A nanobody against a ChrR-like cupin domain

A proline sat in a loop of our target, a ChrR-like cupin domain-containing protein from Actinomycetes, and several side chains of a designed nanobody gathered around its ring. We followed that nanobody as a script introduced mutations, always into the running best. Every structure here, and every gain or loss in binding, was computed rather than measured.

The target sequence: MKNEREFFSPDTMQWRTGPQPGTAERILSRDEADPEALTRLVRWEPGLDTSLSGVIRHEWVEEVYLLEGDLHDLTLDQTFRAGDFAARPPGMEHGPYRTTGGCVMLEIRYRP

The starting nanobody: EVQLVESGGGLVQAGGSLRLSCVASGIRLGNGLHAWYRQPPGNERDWVATINPVGTYYADSVKGRFTVSRDNAKNTLYLQMNSLEPEDTATYYCWDYPREIWGQGTLVTVSS

Computed backbone of the complex, before any changes:
Amino acid sequence: MKNEREFFSPDTMQWRTGPQPGTAERILSRDEADPEALTRLVRWEPGLDTSLSGVIRHEWVEEVYLLEGDLHDLTLDQTFRAGDFAARPPGMEHGPYRTTGGCVMLEIRYRP
Amino acid sequence: EVQLVESGGGLVQAGGSLRLSCVASGIRLGNGLHAWYRQPPGNERDWVATINPVGTYYADSVKGRFTVSRDNAKNTLYLQMNSLEPEDTATYYCWDYPREIWGQGTLVTVSS
Repeated sequence: MKNEREFFSPDTMQWRTGPQPGTAERILSRDEADPEALTRLVRWEPGLDTSLSGVIRHEWVEEVYLLEGDLHDLTLDQTFRAGDFAARPPGMEHGPYRTTGGCVMLEIRYRP
Repeated sequence: EVQLVESGGGLVQAGGSLRLSCVASGIRLGNGLHAWYRQPPGNERDWVATINPVGTYYADSVKGRFTVSRDNAKNTLYLQMNSLEPEDTATYYCWDYPREIWGQGTLVTVSS
């Protein structure tokens, strides 16, 4: 179960480098017993492209709200922008993606 | 079932070397994006190194000392760690990007 935490400002948190060049995260909430159950901000720098990493699939529920910028889905051939939302049940294939101007996303992960 | 199993950790003196292995089962690593992370005692996990079809990438703190590689015949990801320092002490995890799966970790302790 994710830890209890009342309102706080993420703006004081440092961005921690992600696994791909140009990615970073701020983990806002985490289940100490399940490292995949988390809520985080994810930032992608302008020009990031994940096409060579392939289609993504994972076994947890993932919900994503685009807070800033643009995200092009290479499979759908469609660009999404701030205000757009994705709900991904376990096993749903998605991506790969690219961003022209960069983006910031709120990602929410949990197990059913 | 997809699993990643790390090995090769242990106690080493500062200035020494270790090679970590991550053996995959249930998937073929292929040319996908794979990464090493580490979690120092009492701290958050940190990105260490990535290999993808384009090349290899390293956190600044390990650049020039660590090398990530992959042996597809053995379905194994490696991390060669040279010139080890006490701040390299951590549990090291391998990570598979498309499935966002972690291994169980292998502990590296660097003594002064």

Numbering ran sequentially along each chain, without an antibody scheme. The proline was the target's P19, contacted by the binder's Y37, W47, T50 and W95. The binder's CDR3 lay along the target's stretch from S53 to W60, while its framework residues E44 and D46 formed salt bridges with the target's R30 and R16.

Mutant 1. Two changes were made to the binder, Y57F and Y97I, and the predicted outcome was a steep decline. Y57, in CDR2, had rested against the target's P21, and Y97, in CDR3, against its S53 and I56. One mutation removed a hydroxyl and the other a whole aromatic ring. The mutant could not be placed reliably on the target, and neither mutation could be blamed separately.

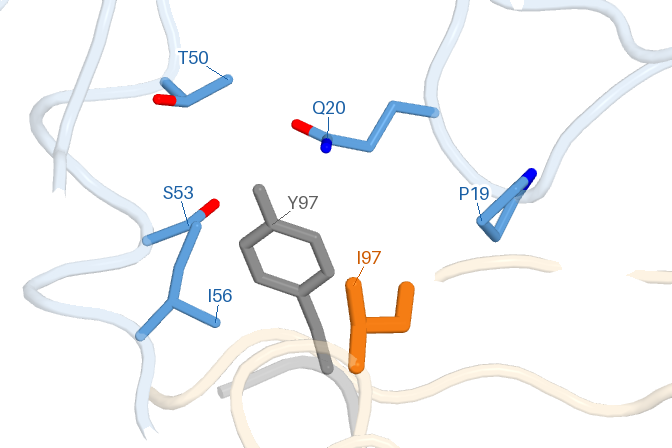
Y97I laid onto the earlier pose near the target's P19, S53 and I56, with the old side chain gray, the new one orange and target residues blue. Only one of the repeated predictions is pictured each time, with dashes for its possible hydrogen bonds; the text counts only contacts that most of the models share.

Mutant 2. Y97N left the nanobody a much weaker binder in the prediction, with no dependable pose. Here position 97 changed alone. Asparagine is short and polar, and it probably could not cover the target's S53 and I56 as the broad tyrosine ring had.

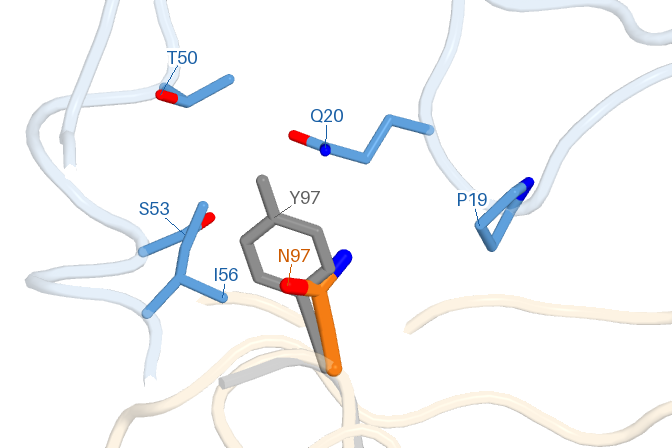
Y97N laid onto the earlier pose, with the target's T50, S53 and I56.

Mutant 3. With P98I, computed binding came out far weaker than for the running best, and the pose became uncertain. The binder's P98 had made a backbone-to-backbone hydrogen bond with the target's R57. Such a bond depends on how the main chain lies, and isoleucine, which branches close to the backbone, may have shifted this part of CDR3.

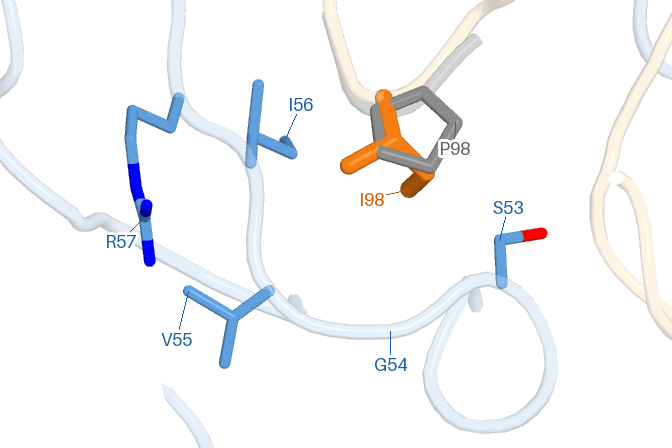
P98I laid onto the earlier pose, beside the target's S53 to R57.

Mutant 4. P53V was predicted to come out behind the running best. The binder's P53, in CDR2, had leaned on the target's helical L52, and with valine no clear pose emerged. Both side chains are small and nonpolar, so the shape of the proline ring, or its restraint on the loop, may have mattered more than greasiness.

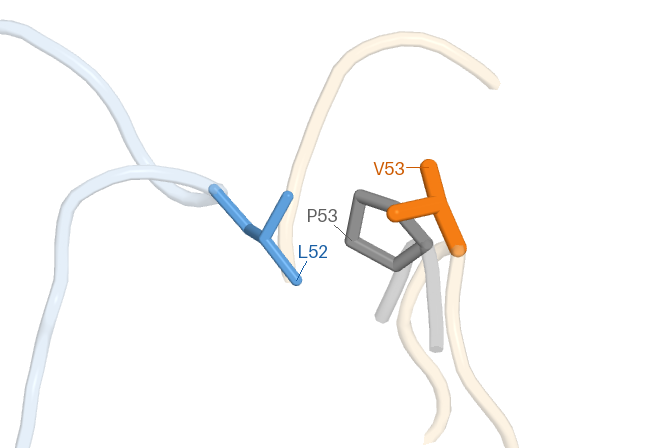
P53V next to the target's L52.

Mutant 5. Carrying A35N and Y57F, the binder was modelled to bind much less readily and had no settled position. A35, in CDR1, had only grazed the target's P19, while Y57 had met its P21. A larger, polar asparagine might have crowded P19, but Y57F again came with a partner, so its share remained unknown.

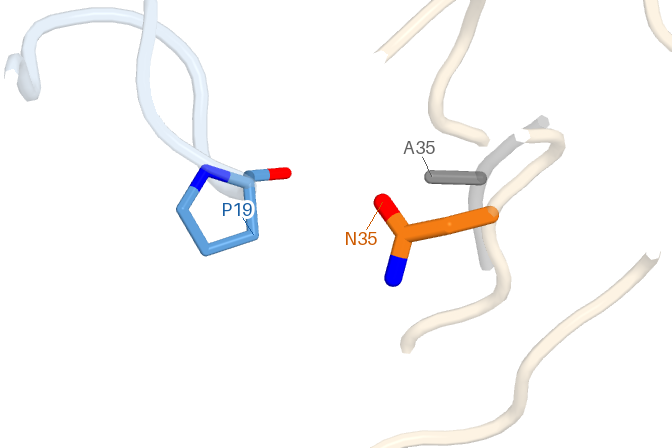
A35N next to the target's P19.

Mutant 6. L33D with Y97H was expected to lower affinity sharply. The binder's L33, in CDR1, had lain against the target's Q20, and Y97 against its S53 and I56. The pair put a charge in place of leucine and a smaller, more polar ring in place of tyrosine. Either could have spoiled the packing, and no trustworthy complex was found.

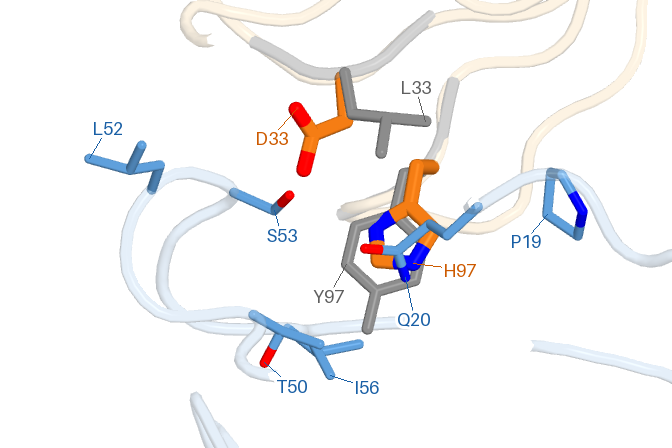
L33D and Y97H laid onto the earlier pose, with the target's P19, Q20, S53 and I56.

Mutant 7. The binder received L33V and T50A, and the predicted result was a large decline, without a firm pose. Valine shortened the side chain that had reached the target's Q20. Alanine removed the hydroxyl of the binder's T50, a CDR2 residue that had both touched the target's P19 and hydrogen-bonded to its backbone.

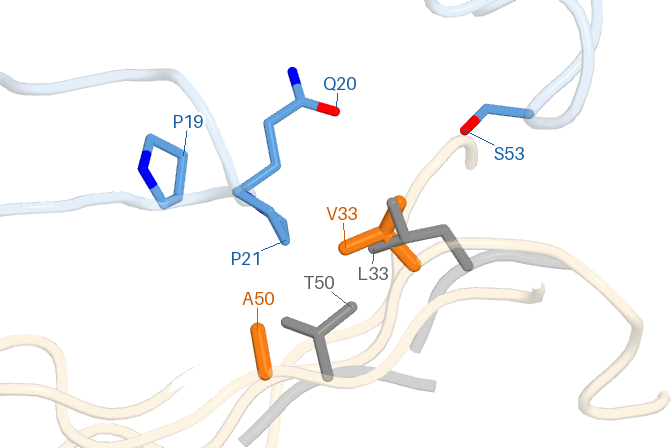
L33V and T50A near the target's P19, Q20 and P21.

Mutant 8. T50A alone left a weaker predicted binder, again with an uncertain pose. This suggested that threonine's hold on the target's P19 was useful in itself. The loss was smaller than in mutant 7, so L33V had probably added harm of its own.

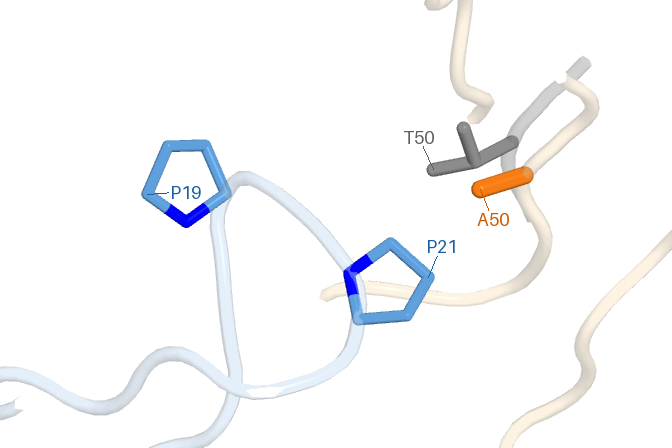
T50A near the target's P19 and P21.

Mutant 9. With E100P, binding was computed to be far weaker than for the running best. The binder's E100, in CDR3, had lain against the target's W60 and formed a salt bridge with its R109, though close to the like charge of its E62. Proline offered little reach and no backbone NH, and may have bent the loop. No convincing pose remained.

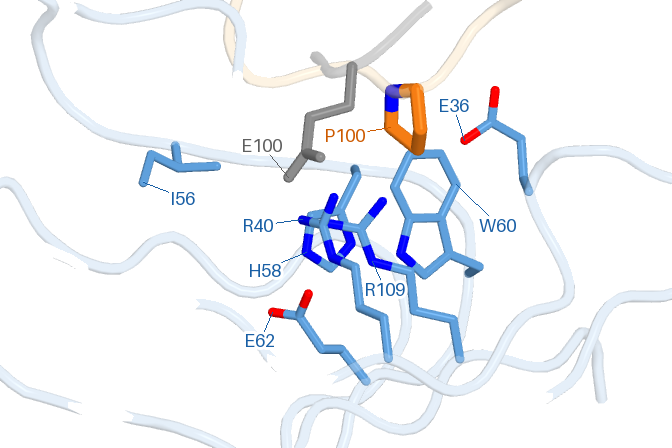
E100P laid onto the earlier pose, with the target's W60, E62 and R109.

Mutant 10. E100Q was predicted to come out far ahead, and it became the running best. Glutamine gave up the salt bridge with the target's R109, yet it kept W60 and also settled against I56 and H58. Elsewhere, the binder's W47 gained a hydrogen bond to the backbone of the target's P19, and the binder's E44 now packed against R16. A neutral side chain of the same length presumably fitted better because the target's E62 no longer repelled it.

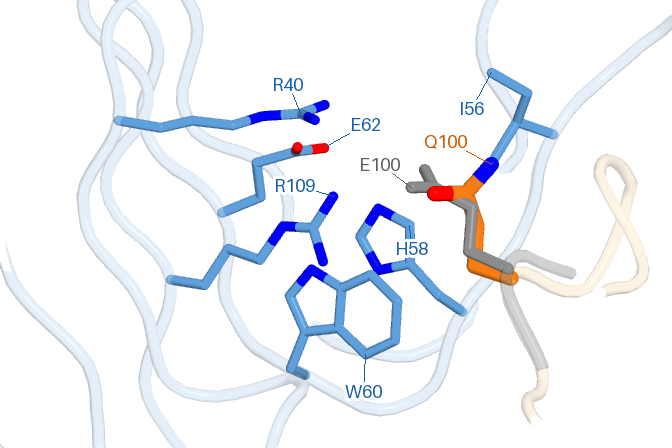
E100Q among the target's I56, H58, W60, E62 and R109.

Mutant 11. With R28T, the nanobody was modelled to bind more readily, and this mutation was carried forward alongside E100Q. Neither residue at this CDR1 position made a lasting contact with the target. The binder's W47 did gain packing against the target's Q20, but the contacts did not explain how the mutation brought that about.

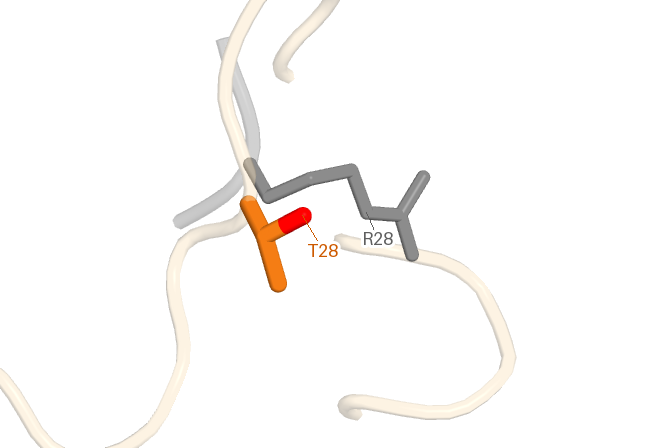
R28T, with no target residue close enough to be drawn.

Mutant 12. L33P with T50Q was expected to reduce affinity greatly, and the binder could not be confidently positioned. In the running best, L33 lay against the target's P19 and S53, and the binder's T50 hydrogen-bonded to the P19 backbone. Proline might have distorted CDR1, or glutamine might have been too long for that bond.

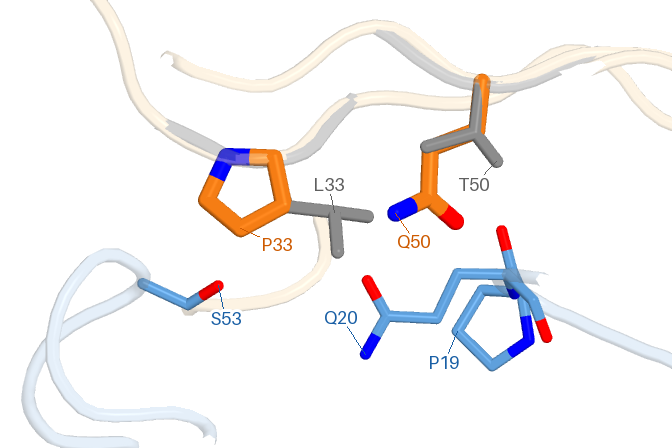
L33P and T50Q laid onto the earlier pose, with the target's P19, Q20 and S53.

Mutant 13. The binder was changed back by Q100E, and the predicted outcome was a decline. The salt bridge with the target's R109 returned, but so did the like charge near E62. Position 100 kept W60 while losing I56 and H58, and the binder's W47 let go of Q20. The comparison had now favored glutamine in both directions, so the salt bridge apparently did not repay its costs.

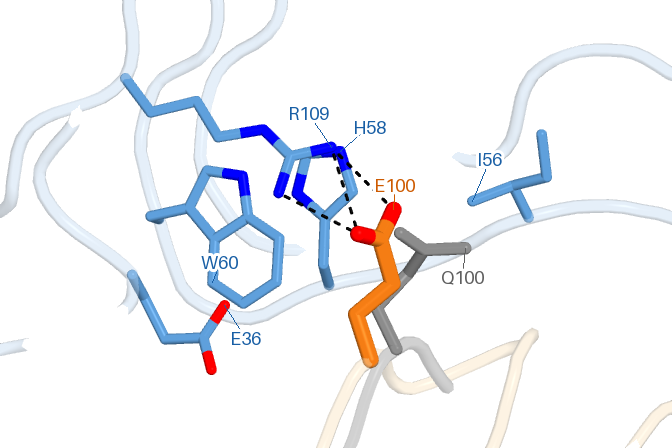
Q100E among the target's I56, H58, W60 and R109.

Mutant 14. P53D and Y97R left a far weaker predicted binder with no reliable pose. Both put charges on uncharged parts of the target, aspartate where proline had met L52 and arginine where tyrosine had met S53 and I56. Either could plausibly have caused the loss.

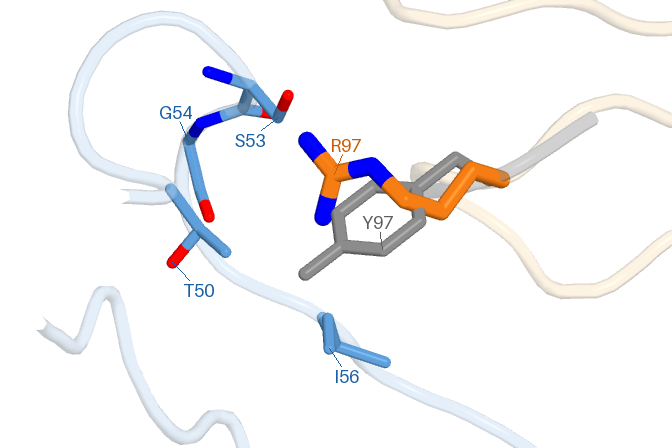
Y97R laid onto the earlier pose, with the target's T50, S53, G54 and I56.

Mutant 15. With Y97W and P98Q, computed binding came out stronger, and both mutations joined the running best. Tryptophan kept the target's S53 and I56 and extended to its P19 and T50. Glutamine preserved the backbone hydrogen bond to the target's R57, which therefore did not require proline. The binder's L33 also regained Q20. The wider ring was an appealing explanation, but neither mutation was tried alone.

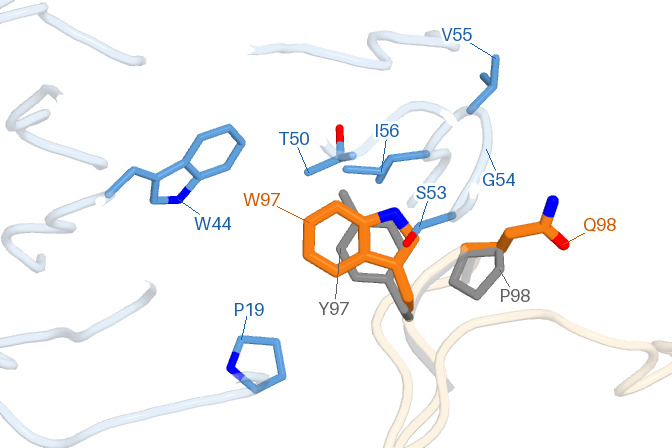
Y97W and P98Q with the target's P19, W44, T50, S53 and I56.

Mutant 16. L33S with R99S was predicted to fall far behind the running best, and its pose was doubtful. The binder's L33 had packed against the target's P19 and Q20, while R99, in CDR3, had sat near the like-charged R57 of the target. Any relief from removing that charge was evidently outweighed, perhaps by the loss of leucine's nonpolar bulk.

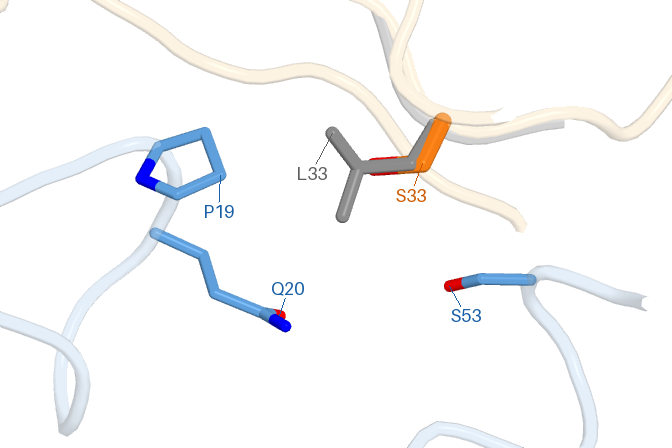
L33S laid onto the earlier pose, with the target's P19, Q20 and S53.

Mutant 17. Bearing W95F and R99K, the binder was modelled to bind far less readily. W95, in CDR3, had pressed on the target's P19, whereas the smaller phenylalanine held no steady contact. Lysine kept a positive charge near the target's R57. The binder's W47 also lost the target's Q20, and W97 lost the target's T50. This suggested looser packing around P19, although the two mutations were not separated.

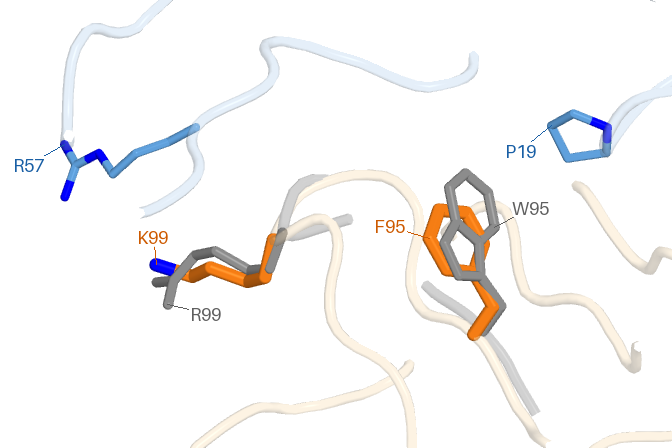
W95F and R99K with the target's P19 and R57.

Mutant 18. Y57R in the binder was expected to lower affinity severely. Arginine still touched the target's P21, but the binder's W47 lost its packing against Q20 and P21 and its hydrogen bond to the P19 backbone. The tyrosine ring may have braced W47 against the target's loop in a way that a flexible, charged chain could not.

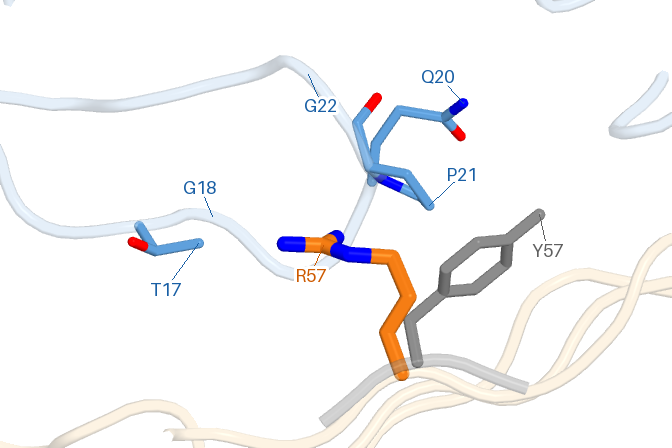
Y57R beside the target's T17, G18, Q20, P21 and G22.

The overall best was mutant 15, which carried R28T, Y97W, P98Q and E100Q. It had a confidently modelled interface and was predicted to bind far better than the starting nanobody.

Its sequence: EVQLVESGGGLVQAGGSLRLSCVASGITLGNGLHAWYRQPPGNERDWVATINPVGTYYADSVKGRFTVSRDNAKNTLYLQMNSLEPEDTATYYCWDWQRQIWGQGTLVTVSS

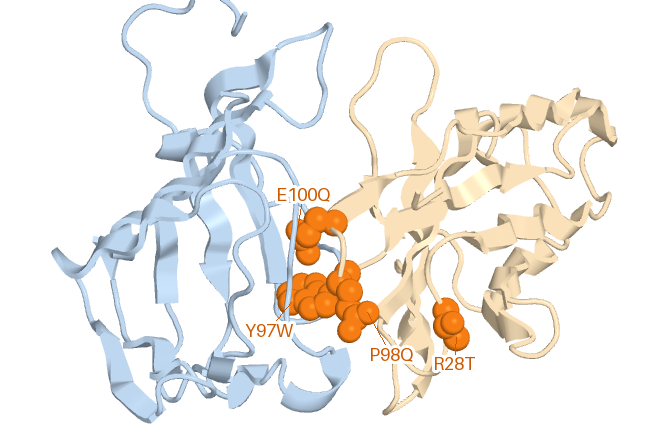
The final complex, with the target pale blue, the binder pale orange and the side chains that differed from the start as orange spheres.

So what did this target want? The predictions favored a close, largely aromatic enclosure for its loop around P19, built from the binder's L33, Y37, W47, Y57, W95 and W97, with W47 and T50 hydrogen-bonding to the P19 backbone. They favored a large aromatic ring at binder position 97, over the target's S53 and I56, and proline at 53, against its L52. Position 98 kept its backbone bond to the target's R57 with either proline or glutamine. The clearest preference was for neutral glutamine at 100, against the target's I56, H58 and W60, and threonine was preferred to arginine at 28 for reasons that stayed unclear. The framework salt bridges from E44 and D46, and the hydrogen bond from W102 to the target's E36, persisted but were never tested by mutation.

The predictions argued against glutamate or proline at binder position 100, isoleucine at 98, asparagine at 97, arginine at 57, valine at 53 and alanine at 50. On the less direct evidence of paired mutations, they also disfavored smaller side chains at 33 and 95, and new charges against the target's uncharged patches.